# Nanobody mutations at a site on CPPED1

Target, the human serine/threonine-protein phosphatase CPPED1: MSAAEAGGVFHRARGRTLAAFPAEKESEWKGPFYFILGADPQFGLIKAWSTGDCDNGGDEWEQEIRLTEQAVQAINKLNPKPKFFVLCGDLIHAMPGKPWRTEQTEDLKRVLRAVDRAIPLVLVSGNHDIGNTPTAETVEEFCRTWGDDYFSFWVGGVLFLVLNSQFYENPSKCPSLKQAQDQWLDEQLSIARQRHCQHAIVFQHIPLFLESIDEDDDYYFNLSKSTRKKLADKFIHAGVKVVFSGHYHRNAGGTYQNLDMVVSSAIGCQLGRDPHGLRVVVVTAEKIVHRYYSLDELSEKGIEDDLMDLIKKK

Starting nanobody: QVQLQESGGGLVQPGGSLRLSCAASGFEFDSHWMSWVRQAPGEGREWVSSISQKGEYKFYADSVKGRFTIARDNVKNTLYLLMDSLKSDDTAVYYCARRQYRGRTFDSWGQGTQVTVSS

Computed backbone of the complex, before any changes:
Amino acid sequence: MSAAEAGGVFHRARGRTLAAFPAEKESEWKGPFYFILGADPQFGLIKAWSTGDCDNGGDEWEQEIRLTEQAVQAINKLNPKPKFFVLCGDLIHAMPGKPWRTEQTEDLKRVLRAVDRAIPLVLVSGNHDIGNTPTAETVEEFCRTWGDDYFSFWVGGVLFLVLNSQFYENPSKCPSLKQAQDQWLDEQLSIARQRHCQHAIVFQHIPLFLESIDEDDDYYFNLSKSTRKKLADKFIHAGVKVVFSGHYHRNAGGTYQNLDMVVSSAIGCQLGRDPHGLRVVVVTAEKIVHRYYSLDELSEKGIEDDLMDLIKKK
Amino acid sequence: QVQLQESGGGLVQPGGSLRLSCAASGFEFDSHWMSWVRQAPGEGREWVSSISQKGEYKFYADSVKGRFTIARDNVKNTLYLLMDSLKSDDTAVYYCARRQYRGRTFDSWGQGTQVTVSS
Repeated sequence: MSAAEAGGVFHRARGRTLAAFPAEKESEWKGPFYFILGADPQFGLIKAWSTGDCDNGGDEWEQEIRLTEQAVQAINKLNPKPKFFVLCGDLIHAMPGKPWRTEQTEDLKRVLRAVDRAIPLVLVSGNHDIGNTPTAETVEEFCRTWGDDYFSFWVGGVLFLVLNSQFYENPSKCPSLKQAQDQWLDEQLSIARQRHCQHAIVFQHIPLFLESIDEDDDYYFNLSKSTRKKLADKFIHAGVKVVFSGHYHRNAGGTYQNLDMVVSSAIGCQLGRDPHGLRVVVVTAEKIVHRYYSLDELSEKGIEDDLMDLIKKK
Repeated sequence: QVQLQESGGGLVQPGGSLRLSCAASGFEFDSHWMSWVRQAPGEGREWVSSISQKGEYKFYADSVKGRFTIARDNVKNTLYLLMDSLKSDDTAVYYCARRQYRGRTFDSWGQGTQVTVSS
């Protein structure tokens, strides 16, 4: 997608930053504020899951369109407006080279254009967006379509880091790209420590873990024990408070030392009992408070009073 | 520990109807997508129909769409397949399957129930 095609509502990350939040305007604490996290709209998965063939593109995504439209409408009704809306990976279902990928992509772009223009989008790459085994070519395709696969930005003195977690799952066909992210990440974490930011928050598609840092490797839904411990220790040393992820299509998470791993359930296909939904994340000077809402609850009732009080606190 | 037991198969004439049942135990039935898969003699397994945890989404193979109806009763932990307008091509062993969370395939734990459509 050319810059002209994305110039409207899409503030695509470029140069490892997000122009919607210029660092010079966002370096000091200006909270409280909140943002909305969604995950796994994954246009095509409901049909593919139903047939047991998740390795192909999925030839129906009408339900995911409706669900994502409902999510957008719920977000657009919120007052005060959230600072941004982050989609935490698996934007569409069809992996690179699979049928229906172009059509799923164009439908998701159309749906996301309806997000209130005052609410920037933050897009995180998932394994379906970039491939289970990414290559330079699949990464480049993602970046042309959605913007940078990893970047950082500041909001009100809070550092947000967006990571391409597929490099931690399988970098075998792109080891130099993983190395570049590792170097960049070390630099960003150093900045987090040096500047004494109010909070540091990570978005990545694949959770470090689902319940406990010491859990068994899942092969697909968590990162390997050695990898997740190495990343978690780096994050903790730099003062990162929380990692938000999708991928699991179920709510999950736990705490390792001072680091929370928060796995958010799906807008699209549900693999457990959770309703289709979104996570409201409130950032105060002291803490980060979050809650998962069904799309129906958020649309009909808005944000609950206790969270709204935190958002409006002066 | 997961147990799926199919029943309701039989011999029927073309154009006839059957209702298959699958009793489930040993897991949280209402937390899983459930499916019917069939295997005709000398063929691989063919997906027939799937239903979401609470029945919100139902899907059918093109070969059975409009003729078969999937349903579930989460109080009785039972999955159903209502088969109408049966054709000889529907002759198969029908399996009840749970969608596998850790892989991306179907599981089948029952022995299946034979459906034979004979002109």

The site on CPPED1 combines a helix bearing Ile46, Trp49 and Ser50 with loops bearing Phe221, Leu271, Arg273 and His276. Numbering is sequential along each chain and follows no antibody scheme. All structures and outcomes here come from computation, and none has been confirmed by experiment. Each round mutates the template, the best design so far.

## Phe59 to His and Tyr101 to Leu

Problem: What happens when Phe59 in CDR2 becomes His and Tyr101 in CDR3 becomes Leu?

Solution: Predicted binding is weaker, so the template stays. Phe59 rests on target Ile46, Lys47 and Ser50, while Tyr101 meets target Arg250 and Leu271, hydrogen-bonding to the latter's backbone. The mutant cannot be placed reliably, and neither mutation can be blamed alone.

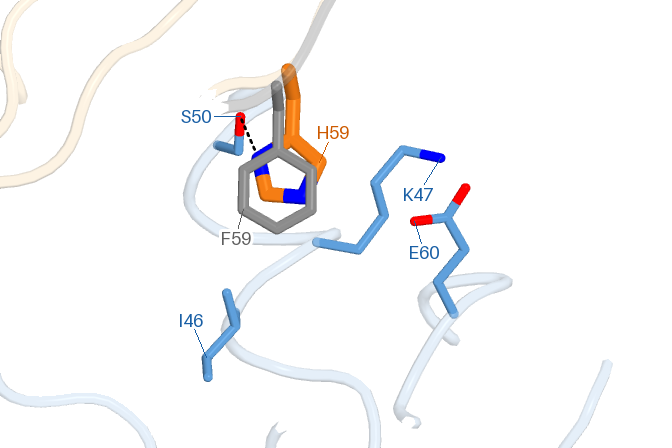
Phe59 to His, with the old side chain gray, the new one orange, and target Ile46, Lys47, Ser50 and Glu60 blue. These views use one predicted model apiece and draw its polar contacts as dashes; the text counts only contacts that most of the models share.

## Phe106 to Tyr

Problem: Does adding a hydroxyl in CDR3, with Phe106 to Tyr, matter?

Solution: The mutation is predicted to be neutral and is not kept. Phe106 has no consistent partner here, and Tyr only grazes target Thr51. Contacts shift elsewhere without net benefit.

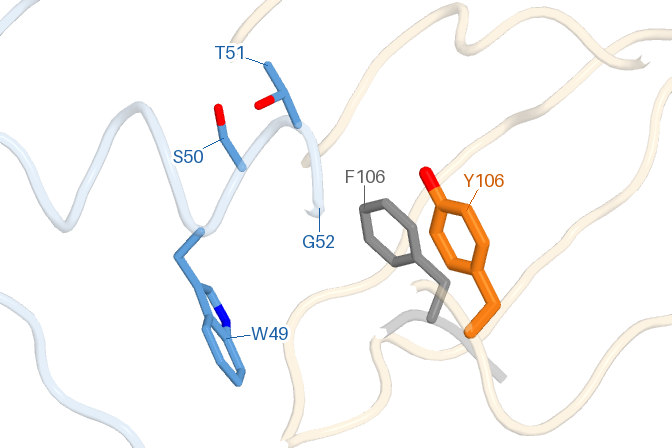
Phe106 to Tyr beside target Trp49, Ser50, Thr51 and Gly52.

## Ser31 to Asp and Phe59 to Tyr

Problem: How does the design fare with Ser31 to Asp in CDR1 and Phe59 to Tyr in CDR2?

Solution: Predicted affinity rises, and both mutations enter the template. Asp31 keeps the contact with target Arg273 and adds a salt bridge to it, while Tyr59 touches the same helix residues as Phe did. The charge pairing is a plausible cause, although neither mutation is tested alone.

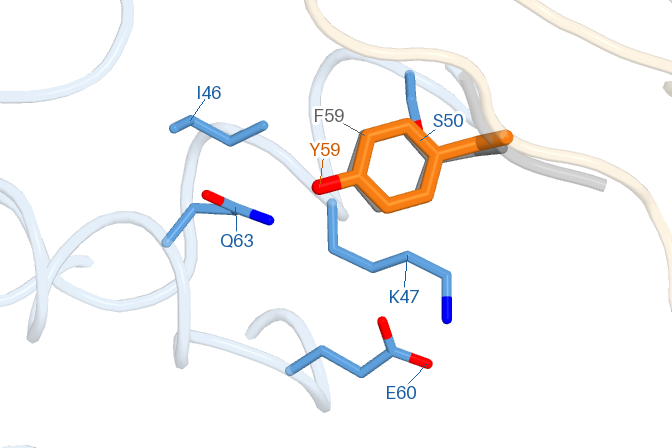
Phe59 to Tyr near target Ile46, Lys47, Ser50, Glu60 and Gln63.

## Arg99 to Trp and Arg104 to Tyr

Problem: What if CDR3 trades charges for rings, with Arg99 to Trp and Arg104 to Tyr?

Solution: The pair scores below the template and is dropped. Arg99 lies against target Trp49 and hydrogen-bonds to its backbone, whereas Trp99 sits on target Thr51 and Gly52. Tyr104 replaces a salt bridge to target Asp55 with packing on target Trp49 and Cys54 and a hydrogen bond to target Tyr220. Either exchange could be responsible.

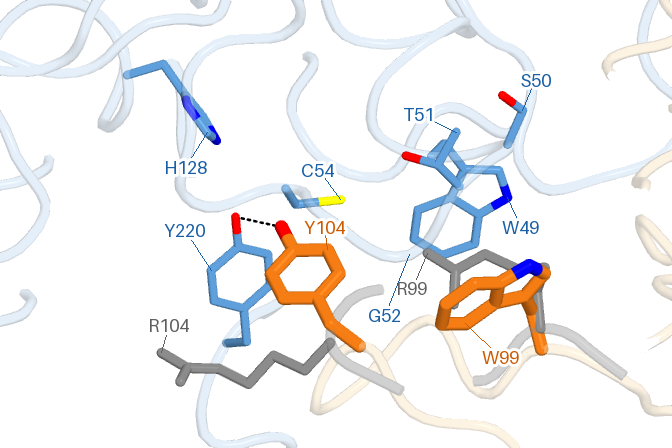
Arg99 to Trp and Arg104 to Tyr among target Trp49, Thr51, Gly52, Cys54 and Tyr220.

## Glu28 to Asp

Problem: What does shortening an acidic CDR1 side chain, Glu28 to Asp, do?

Solution: Predicted binding is about the same, and Glu28 remains. Both acids form a salt bridge with target Arg273, which suggests that either length can supply the charge.

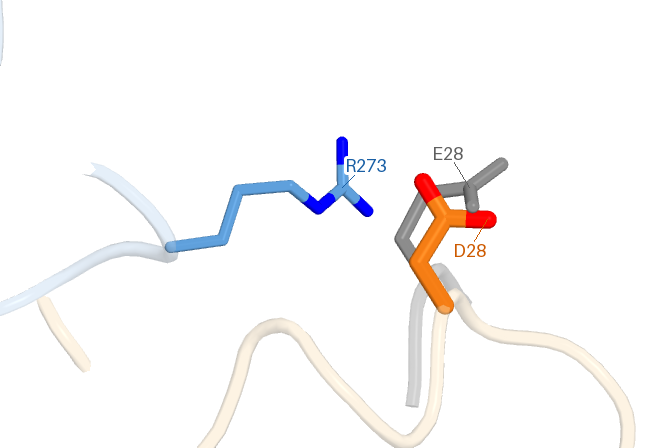
Glu28 to Asp beside target Arg273.

## Arg104 to Met

Problem: What follows from Arg104 to Met, a flexible, uncharged replacement in CDR3?

Solution: This variant is expected to be a weaker binder and is set aside. Met104 contacts target Trp49 and Cys54, but that packing apparently does not repay the lost salt bridge to target Asp55.

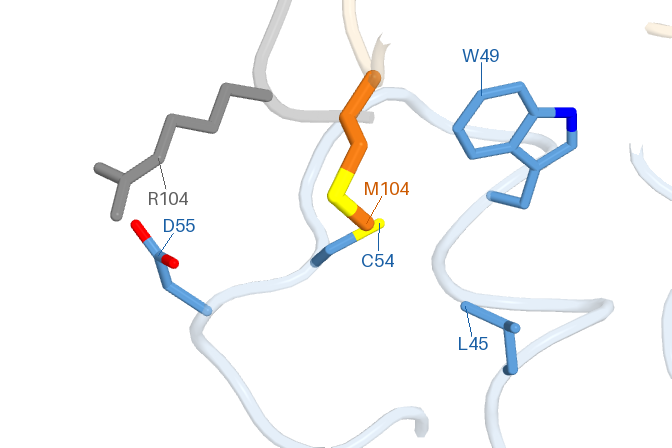
Arg104 to Met with target Leu45, Trp49, Cys54 and Asp55.

## Gln100 to Tyr and Arg104 to Trp

Problem: How do Gln100 to Tyr and Arg104 to Trp, both in CDR3, affect the design?

Solution: Predicted binding is stronger, and this becomes the template. Tyr100, like Gln, only brushes target Trp49. Trp104 gives up the salt bridge to target Asp55 and lies against target Trp49 and Cys54. Met and Tyr reach those residues too, so the broad indole ring may simply fit better, though Tyr100 could also contribute.

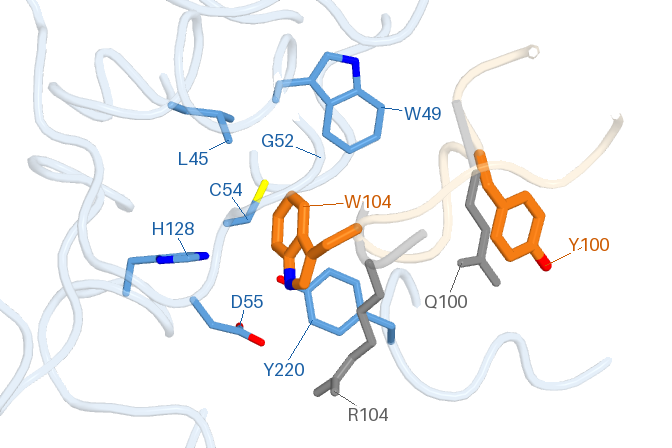
Gln100 to Tyr and Arg104 to Trp near target Leu45, Trp49, Cys54, Asp55 and Tyr220.

## Gln53 to Lys

Problem: What is the effect of adding a positive charge to CDR2 with Gln53 to Lys?

Solution: Predicted affinity falls sharply, and Gln53 stays. Gln53 hydrogen-bonds to the backbone of target Gln270 and Gly272, an arrangement Lys probably cannot reproduce. The mutant's modelled position is too uncertain to assign contacts.

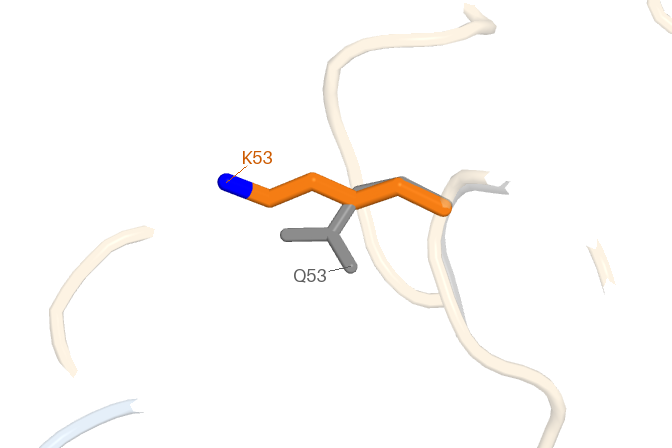
Gln53 to Lys, with the old binder laid onto the new pose and no target residue close enough to draw.

## Gln53 to Leu

Problem: How does a nonpolar choice at the same position, Gln53 to Leu, compare with the template?

Solution: It scores far below and is discarded. Again no dependable binding arrangement emerges. Leu cannot form side-chain hydrogen bonds, so both replacements point to a need for the amide against this target loop.

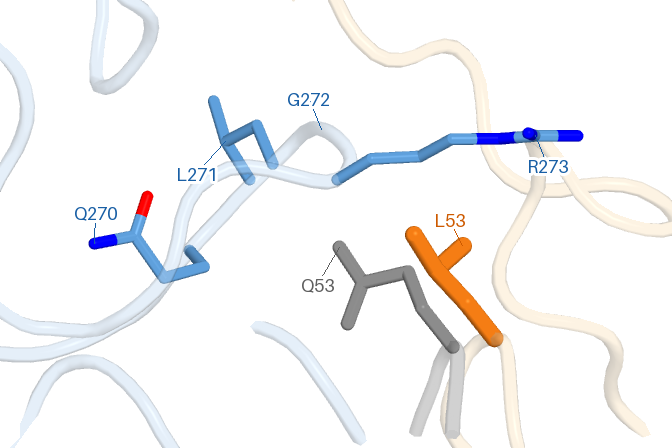
Gln53 to Leu beside target Gln270, Leu271, Gly272 and Arg273.

## Arg99 to Ile

Problem: What comes of Arg99 to Ile, which puts a branched hydrocarbon in CDR3?

Solution: Predicted affinity is essentially unchanged, and the template stands. Ile99 loses the hydrogen bond to the backbone of target Trp49 but packs against that residue and target Ser50, perhaps an even trade. Binder Asp31 also swaps its salt bridge with target Arg273 for packing.

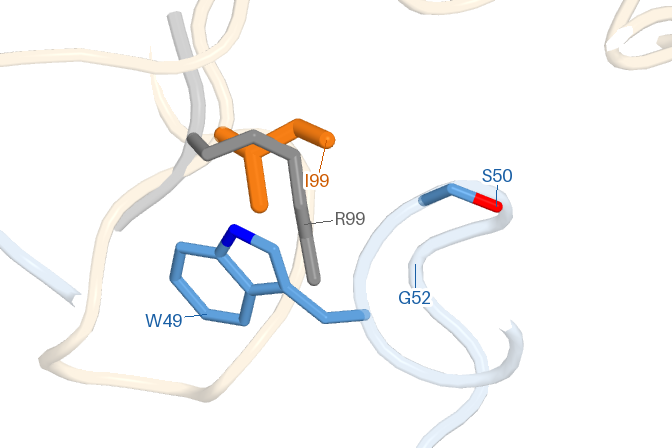
Arg99 to Ile with target Trp49, Ser50 and Gly52.

## Tyr57 to Leu

Problem: What happens when an aromatic CDR2 residue turns aliphatic, with Tyr57 to Leu?

Solution: The mutation is predicted to be strongly deleterious and is not kept. Tyr57 rests against target Gln63 and His276 and hydrogen-bonds to the histidine. Leu57 touches target Ile46 and Gln63 but loses the histidine, which likely accounts for the drop.

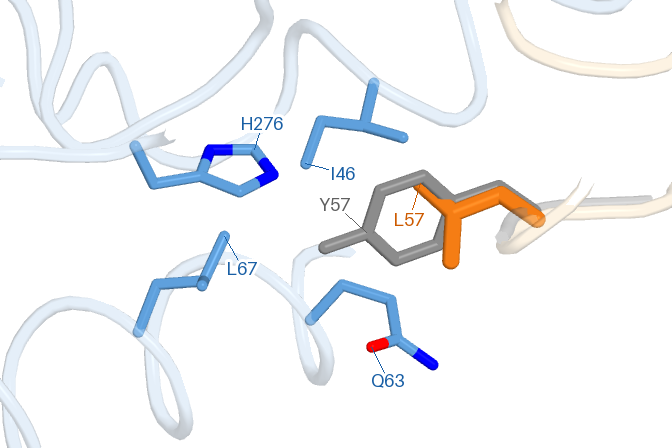
Tyr57 to Leu among target Ile46, Gln63, Leu67 and His276.

## Arg99 to Val

Problem: How does a small side chain in CDR3, Arg99 to Val, perform?

Solution: Predicted binding is weaker, leaving the template as it is. Val99 still touches target Trp49 but loses the backbone hydrogen bond, and it seems too short to compensate by reaching target Ser50. Binder Asp31 also loses its salt bridge to target Arg273.

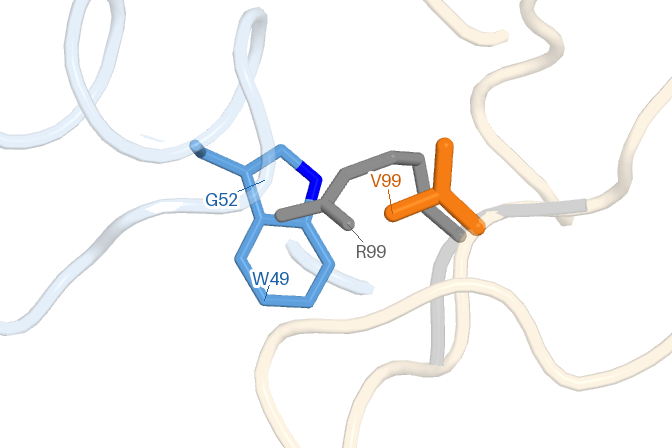
Arg99 to Val beside target Trp49 and Gly52.

## Arg99 to Leu

Problem: What does Arg99 to Leu do at the same CDR3 position?

Solution: This variant is expected to be a much stronger binder and becomes the template. Leu99 gives up the backbone hydrogen bond and packs against target Trp49 and Ser50, while binder Trp104 gains contact with target Phe221 and Leu271. Ile99 has the same partners as Leu99, so the contacts do not fully explain the gap. Branching farther from the backbone may give Leu a better fit.

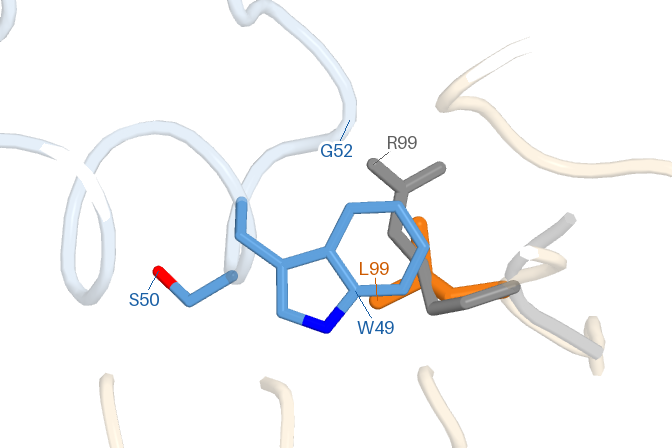
Arg99 to Leu with target Trp49, Ser50 and Gly52.

## Tyr57 to Asn and Thr105 to His

Problem: What results from pairing Tyr57 to Asn in CDR2 with Thr105 to His in CDR3?

Solution: Predicted affinity falls steeply, and the pair is dropped. In the template, Tyr57 hydrogen-bonds to target His276 and Thr105 to the backbone of target Gly52. The mutant has no reliable placement. Losing Tyr57 is a plausible cause, given the Leu57 result, but His105 may share the blame.

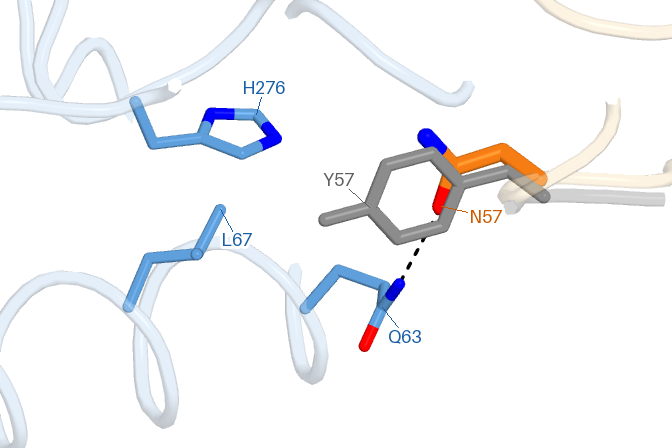
Tyr57 to Asn near target Gln63, Leu67 and His276.

## What CPPED1 wants from a binder

The best design carries Ser31 to Asp, Phe59 to Tyr, Arg99 to Leu, Gln100 to Tyr and Arg104 to Trp. Its interface is modelled with confidence, and its predicted binding is far stronger than the starting nanobody's.

Final nanobody: QVQLQESGGGLVQPGGSLRLSCAASGFEFDDHWMSWVRQAPGEGREWVSSISQKGEYKYYADSVKGRFTIARDNVKNTLYLLMDSLKSDDTAVYYCARLYYRGWTFDSWGQGTQVTVSS

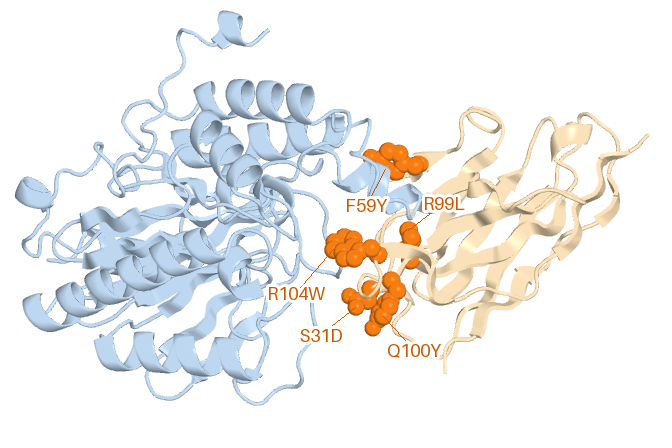
The final complex, with the target pale blue, the binder pale orange and the side chains that differ from the start as orange spheres.

The predictions favor well-fitting hydrophobic side chains around target Trp49: binder Trp33, Leu99 and Trp104, the last tested only alongside Tyr100. Binder Trp47, Ser50 and Tyr59 meet the same helix, while Tyr101 covers the loops around target Phe221 and Leu271.

They also favor acidic residues at binder positions 28, 30 and 31, facing target Arg273 and Arg250. In CDR2 they prefer the amide of Gln53 against the target backbone and the ring and hydroxyl of Tyr57 against target His276.

They disfavor Lys or Leu at binder position 53, Leu at 57, Val at 99 and Met at 104. Hydrophobicity alone appears insufficient here: nonpolar side chains need a matching size and shape, and the hydrogen bonds from Gln53 and Tyr57 are best preserved.